# Side-chain edits at the interface of a nanobody with ParE

The nanobody covered a largely helical face of ParE, a plasmid stabilization protein from Gammaproteobacteria, together with the target's N-terminal segment. This surface mixed nonpolar and aromatic side chains with charges of both signs. All structures and binding outcomes were predicted by computer, and none was measured.

Target sequence: MKPRYQLTLEAEQDLRGVFRYTLREWGSAQLERYRQALTETLNAIADGEVPRRVVSDNLPGVYVARCQHHFIFYVVPERKPPLVLAVLHERQDLVARLVERFEGY

Starting nanobody: QVQLVESGGGSVQAGGSLRLSCVASGDSLSDYTVGWFRQAPGKEREGVAALKPYDGKTYYADSVKGRFTVSLDNAKNTVYLQMNSLKPEDTALYYCAAWSVLYDDWRNPDNVSYWGQGTQVTVSA

Modelled complex:
Amino acid sequence: MKPRYQLTLEAEQDLRGVFRYTLREWGSAQLERYRQALTETLNAIADGEVPRRVVSDNLPGVYVARCQHHFIFYVVPERKPPLVLAVLHERQDLVARLVERFEGY
Amino acid sequence: QVQLVESGGGSVQAGGSLRLSCVASGDSLSDYTVGWFRQAPGKEREGVAALKPYDGKTYYADSVKGRFTVSLDNAKNTVYLQMNSLKPEDTALYYCAAWSVLYDDWRNPDNVSYWGQGTQVTVSA
């Protein structure tokens, strides 16, 4: 079955960090609960059940959704599943980190 | 980024055993779900076995339960598949795989982030 969403390499690395931190600080039960919450949010994005909020005028076409303490940044390519670009903690400078990620300017 | 290299395939008579190995380089497998898929000629790639990293749970296709064992040696960054009581229907190209803990469906090859090149297992009657 085709994935309902896809991850960039960078987003995959973000998630590894999130899961490693959660496991270390809170244990495997909390990791499983957070993994589930992330999956539910991503499936809701894929189903069009989450409003597409634009992250910044400087990043047209990049949307953001929240899952607990993290923001999920994604694009919706034409006739393709959503592509997750980043998963960043709410206390980070989100625009600066996204620009750095894409080496835009 | 992870590179996976399988070894240990070969030809064996039915009832025999083989142990497949998959050495990872470039990053540790300790944060990935890891496992094995196989593809027989003319068939789709199917999940054989998987191992979750954080709780150590293992999953097996019904056709191999009790005969195959997946394991991970973190110190060697190596995934193993011990295959016992082999049958002709186990003949396939076997692929090592690693993917994000995010995905629940261990059987779905579309969730896999890193594939090995495959190692052939041939079981003769």
């Amino acid at each position: 079955m085709k994935p309902r969403y896809q991850l960039t390499l960078e987003a995959e690395q973000d998630l590894r960090g999130v899961f490693r931190y959660t496991l270390r600080e809170w244990g495997s039960a909390q990791l499983e609960r957070y993994r589930q919450a992330l999956t539910e949010t991503l499936n809701a994005i894929a189903d069009g059940e989450v409003p597409r909020r634009v992250v910044s005028d400087n990043l047209p076409g990049v949307y953001v959704a929240r899952c607990q303490h993290h923001f999920i940044f994604y694009v919706v390519p034409e006739r393709k599943p959503p592509l997750v670009l980043a998963v960043l903690h709410e206390r980070q400078d989100l625009v600066a980190r996204l620009v750095e990620r894409f080496e835009g300017y | 980024q992870v590179q996976l290299v399988e070894s240990g395939g070969g030809s064996v008579q039915a009832g025999g055993s083989l142990r497949l190995s998959c050495v990872a380089s470039g990053d540790s497998l300790s944060d990935y779900t890891v496992g094995w898929f196989r593809q027989a000629p003319g068939k789709e790639r199917e999940g054989v076995a998987a191992l979750k990293p954080y709780d150590g749970k293992t999953y097996y296709a019904d056709s191999v339960k009790g005969r195959f064992t997946v394991s991970l040696d973190n110190a060697k960054n190596t995934v193993y598949l011990q295959m016992n009581s082999l049958k002709p229907e186990d003949t396939a190209l076997y692929y090592c795989a690693a993917w994000s803990v995010l995905y629940d469906d261990w059987r779905n090859p579309d969730n896999v982030s890193y594939w090995g090149q495959g190692t052939q297992v041939t079981v003769s009657a």

Residues were numbered sequentially along each chain, without an antibody numbering scheme. In the starting model, CDR1 residues D27 and D31 formed salt bridges with target R16, and D31 also paired with target R20. Y54 in CDR2 lay against target L23 and L31, while CDR3 reached from the target's N-terminus to F19, R35 and L42. Every edit was made in the nanobody, and each candidate was compared with the parent sequence, the best design up to that point.

## Y114P

Y114P lowered predicted affinity. The CDR3 tyrosine had only grazed target L9 and E12, and the candidate could not be placed reliably. With so little contact to lose, proline may instead have distorted the base of the loop.

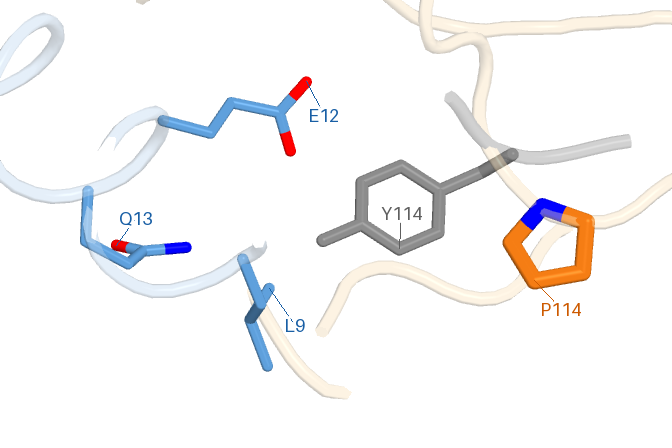
Y114P overlaid on the earlier pose near target L9, E12 and Q13, with the old side chain gray, the new one orange and target residues blue. The close-ups each come from a single predicted structure, whose polar contacts are dashed; a bond that most other predictions lack is treated as absent in the text.

## S100D

S100D was predicted to be strongly deleterious. The small CDR3 serine had sat at the edge of target E12 and F19, and no dependable binding mode emerged with aspartate. A carboxylate would plausibly be unwelcome between another acid and an aromatic ring.

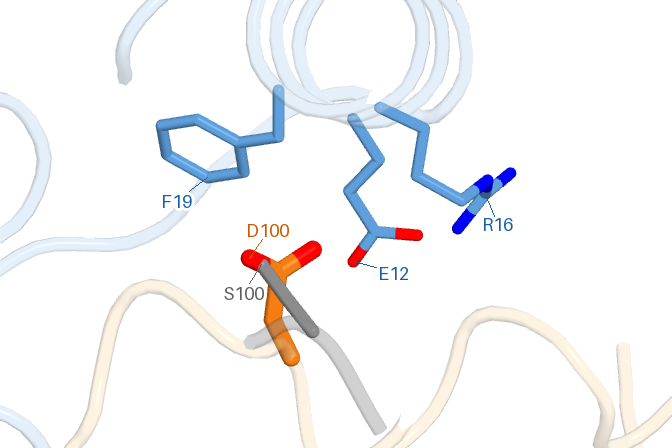
S100D with target E12, R16 and F19.

## Y54R

Y54R underperformed by a wide margin in silico. The tyrosine had covered target L23 and L31 and hydrogen-bonded to E32. The arginine complex was too uncertain to interpret, but a positive charge probably suited the leucines poorly, especially with target R20 and R35 nearby.

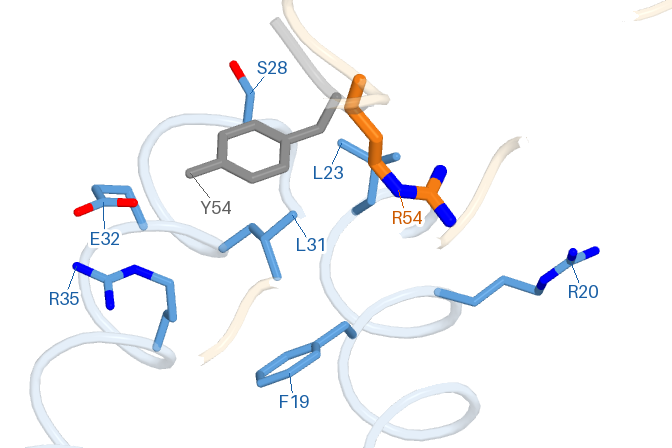
Y54R overlaid on the earlier pose near target L23, L31, E32 and R35.

## D27L/Y54L/N108G

D27L/Y54L/N108G was predicted to be neutral, and the parent sequence was kept. L27 gave up the salt bridge to target R16 and only brushed L9, while G108 in CDR3 lost the hydrogen bond to the target M1 backbone. The nanobody shifted, bringing L54 against target R16, F19 and R20. The salt bridges from D31 to target R20 and from D104 to target R35 also disappeared, but new CDR1 contacts with target R16 and E12 may have compensated.

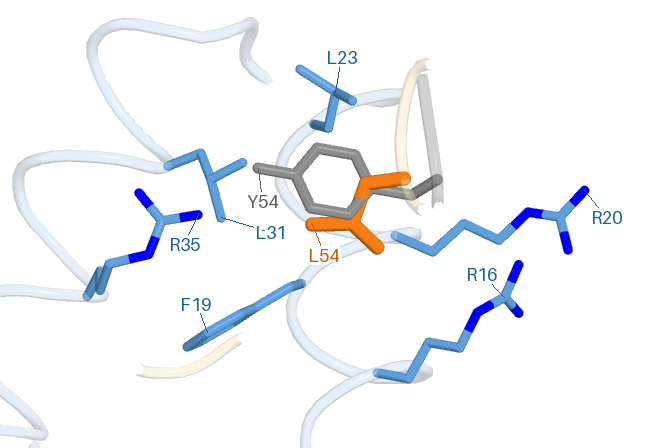
Y54L with target R16, F19, R20 and L23, the old binder overlaid on the new pose.

## D104Y/N108L

D104Y/N108L was predicted to destabilize the complex. In CDR3, D104 had paired with target R35, despite lying near the like-charged E32, and N108 had bonded to the target M1 backbone. The candidate's position was unresolved. Losing either polar interaction, or adding bulk, could have been responsible.

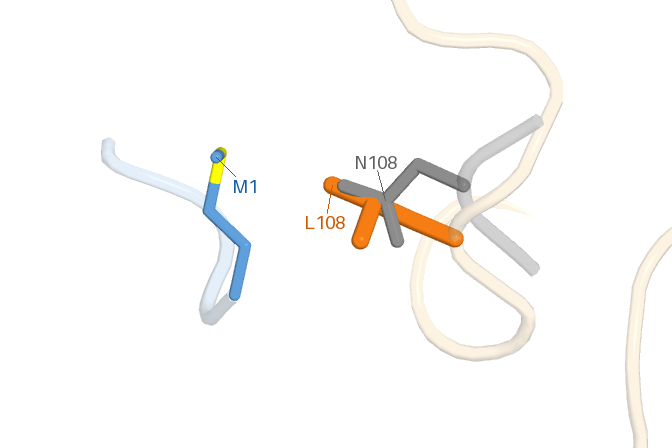
N108L beside target M1.

## L102I/D110E

L102I/D110E raised predicted affinity and became the parent sequence. In CDR3, L102 had rested against target Y5, F19 and L42. I102 instead met L15, L38, T39 and L42, keeping the backbone hydrogen bond to R35 and adding one to T39. The longer E110 extended its contact from target P3 to M1 and K2.

Nanobody V101 also gained a backbone bond to target R35, and D104 no longer sat close to target E32. The branched isoleucine may have fitted the nonpolar patch better, although the two edits were not separated.

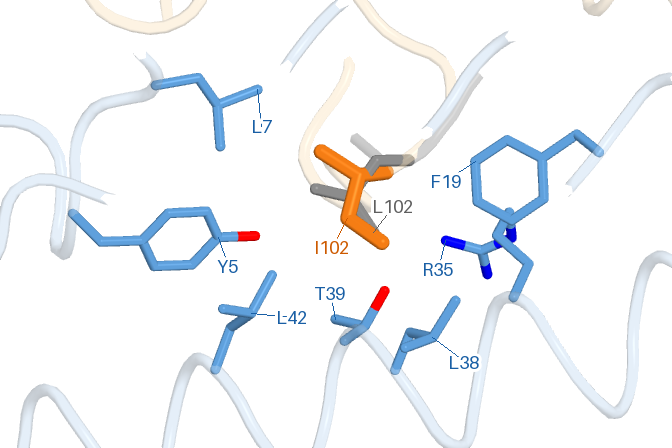
L102I among target Y5, F19, R35, L38, T39 and L42.

## Y54D

Predicted affinity fell sharply with Y54D. The ring had by then covered target F19, L23 and L31, and its replacement left no credible model of the complex. A short, charged side chain was presumably unable to cover this hydrophobic surface.

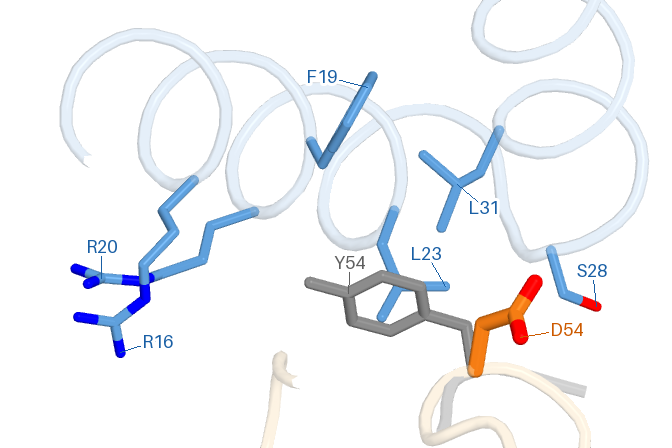
Y54D near target F19, L23 and L31.

## D104W

D104W was predicted to be highly damaging. Tryptophan lay against target R35 but could not reproduce the aspartate's salt bridge. Nanobody V101 lost its packing and backbone bond with R35, and D31 lost its salt bridge to target R16, suggesting that the large ring disturbed more than its own site.

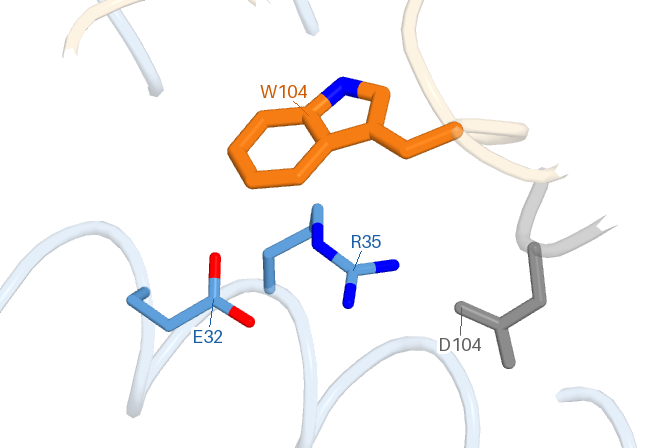
D104W with target E32 and R35, the old binder overlaid on the new pose.

## D55N

D55N was predicted to be beneficial and was carried forward. The CDR2 aspartate had made no persistent contact, and asparagine only skimmed target E32. However, neighboring Y54 now packed and hydrogen-bonded with E32 while leaving F19, and I102 gained a backbone bond to target Y5. Removing a negative charge near E32 probably let CDR2 settle more favorably.

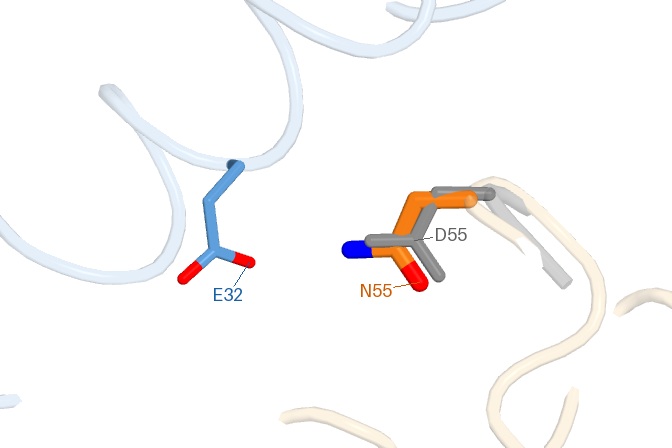
D55N beside target E32.

## E110L

E110L was predicted to be tolerated but offered no gain, so E110 stayed. In this parent sequence, glutamate made only glancing contact with target M1 and P3, whereas leucine rested on P3. This peripheral site appeared fairly indifferent to charge.

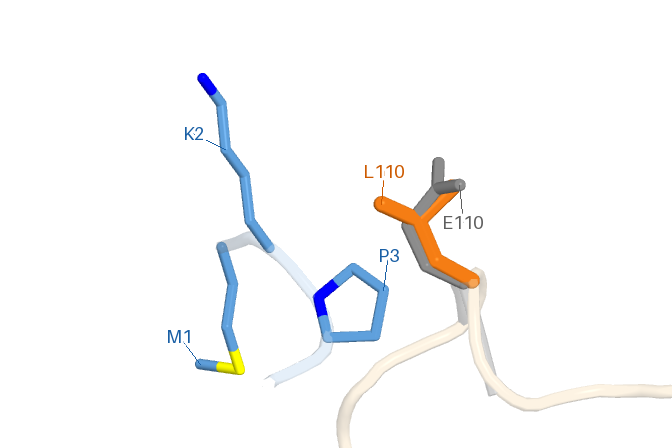
E110L with target M1, K2 and P3.

## Y54M/Y103I

For Y54M/Y103I, predicted affinity was much lower. Y54 had packed against target L23, L31 and E32 and hydrogen-bonded to E32 and R35. Y103 in CDR3 had covered target Y5 and L7 and bonded to the L7 backbone. No reliable arrangement was found without these rings and their hydroxyls, and the loss could not be assigned to either edit alone.

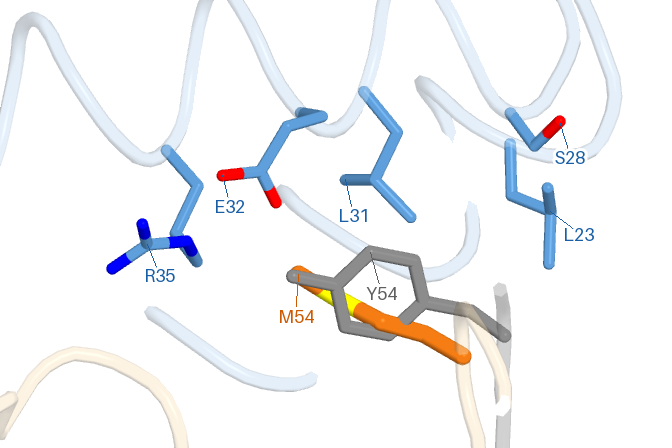
Y54M near target L23, L31, E32 and R35.

## V101L

V101L outperformed the parent sequence in silico and replaced it. Like valine, leucine contacted target F19 and kept the backbone bond to R35, although it no longer packed against that arginine. Neighboring I102 gained contact with F19, so the longer side chain may have improved how the loop sat around this ring.

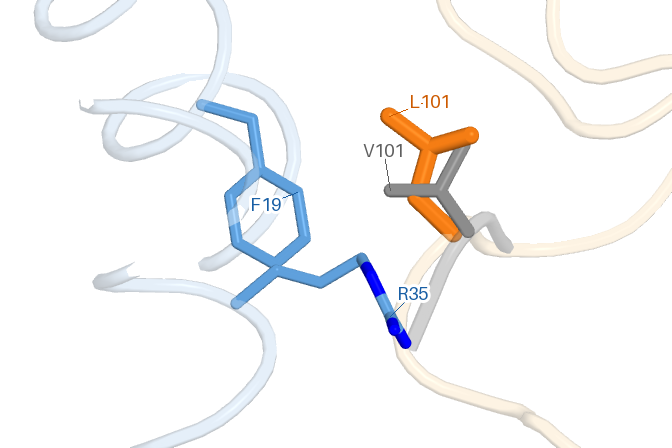
V101L with target F19 and R35.

## Y54F/S100H/L101Y

Y54F/S100H/L101Y was predicted to destabilize the complex severely. F54 kept hydrophobic contacts but lacked the hydroxyl that had bonded to target E32 and R35. H100 filled space against target E12, L15 and F19 and bonded to the E12 backbone. Y101 reached target L31 and bonded to E32, but lost the backbone bond to R35.

Nanobody S113 also lost its bond to target E12, and I102 its packing on target T39. The added contacts evidently did not offset these losses, perhaps because the larger rings crowded CDR3.

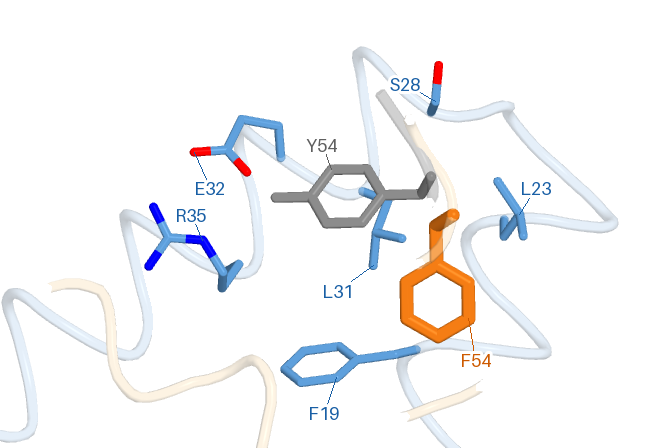
Y54F with target F19, L23, L31, E32 and R35.

## Y103L/N108G/Y114W

Y103L/N108G/Y114W underperformed in silico. L103 still covered target Y5 and L7 but lost the bond to the L7 backbone, and G108 lost the bond to target M1. W114 made no lasting contact where tyrosine had brushed target L9, and the salt bridge from D31 to target R16 disappeared. A looser hold on the target's N-terminal segment was one possible cause.

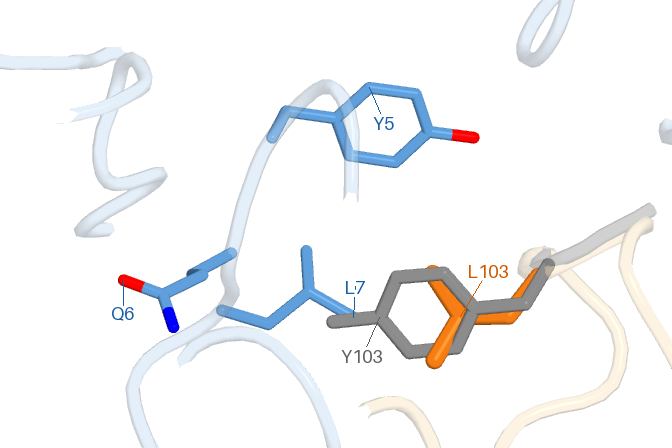
Y103L with target Y5, Q6 and L7.

## L101M/D104N/Y114K

L101M/D104N/Y114K was predicted to be advantageous and became the parent sequence. M101 preserved the contact with target F19 and the backbone bond to R35. N104 replaced the salt bridge to R35 with a hydrogen bond, K114 had no stable partner, and D31 lost its salt bridge to target R16. These contacts did not explain the gain, though a neutral amide may have been easier to accommodate near target E32.

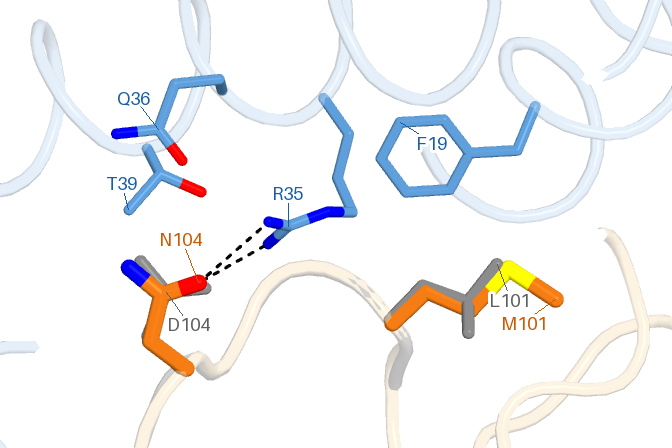
L101M and D104N with target F19, R35, Q36 and T39.

## I102Q/N104Q

I102Q/N104Q was predicted to be very deleterious. I102 had nestled among target L15, F19, L38, T39 and L42, while N104 had bonded to R35. The candidate could not be positioned with any certainty. A polar amide in the hydrophobic patch was a likely cause, but the longer side chain at 104 may have contributed.

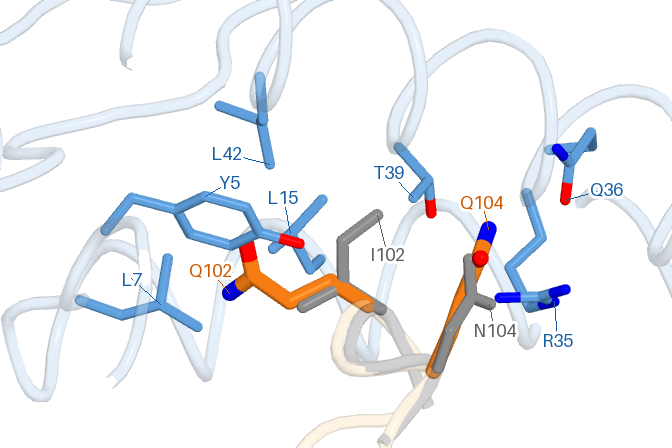
I102Q and N104Q overlaid on the earlier pose near target L15, R35, T39 and L42.

## N104W

N104W greatly reduced predicted affinity. It removed the asparagine that had bonded to target R35, and no trustworthy complex was obtained. As with D104W, the site appeared unable to accept so large a ring.

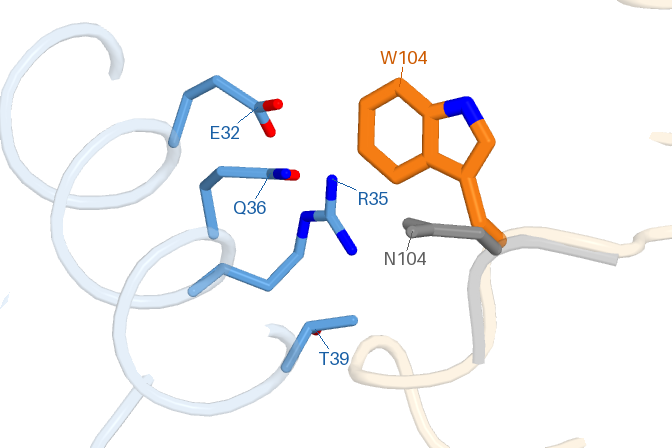
N104W overlaid on the earlier pose near target E32, R35, Q36 and T39.

## Final design and target preferences

The best design came from the L101M/D104N/Y114K candidate and differed from the start by D55N/V101M/L102I/D104N/D110E/Y114K. Its predicted affinity was far higher than that of the starting nanobody, and its interface was modelled with confidence.

Final nanobody: QVQLVESGGGSVQAGGSLRLSCVASGDSLSDYTVGWFRQAPGKEREGVAALKPYNGKTYYADSVKGRFTVSLDNAKNTVYLQMNSLKPEDTALYYCAAWSMIYNDWRNPENVSKWGQGTQVTVSA

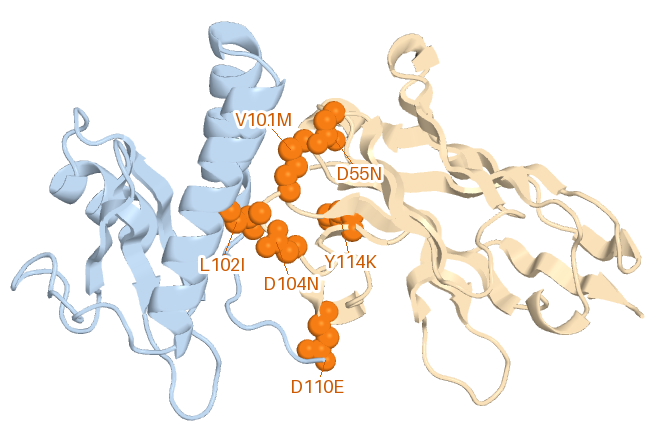
The final complex, with the target pale blue, the nanobody pale orange and side chains that differ from the start as orange spheres.

The predictions favored a nonpolar CDR3 core, with leucine or methionine at 101 against target F19 and isoleucine at 102 among target L15, L38, T39 and L42. Backbone bonds from these positions to target Y5, R35 and T39 accompanied the packing. Tyrosine was preferred at 54, where it covered target L23 and L31 and bonded to E32 and R35, and at 103 over target Y5 and L7, although 103 was only edited alongside other positions.

Near target E32 and R35, the predictions favored small polar side chains: asparagine at 55, and asparagine or aspartate at 104. Nanobody D27, D31 and Y32 engaged target R16 and R20, while N108 and S113 bonded to target M1 and E12. Position 110 was permissive, and the final design carried lysine at 114. The predictions argued against a charge at 54, aspartate at 100, large aromatics at 104 and proline at 114, and less directly against a polar side chain at 102 or added rings at 100 and 101.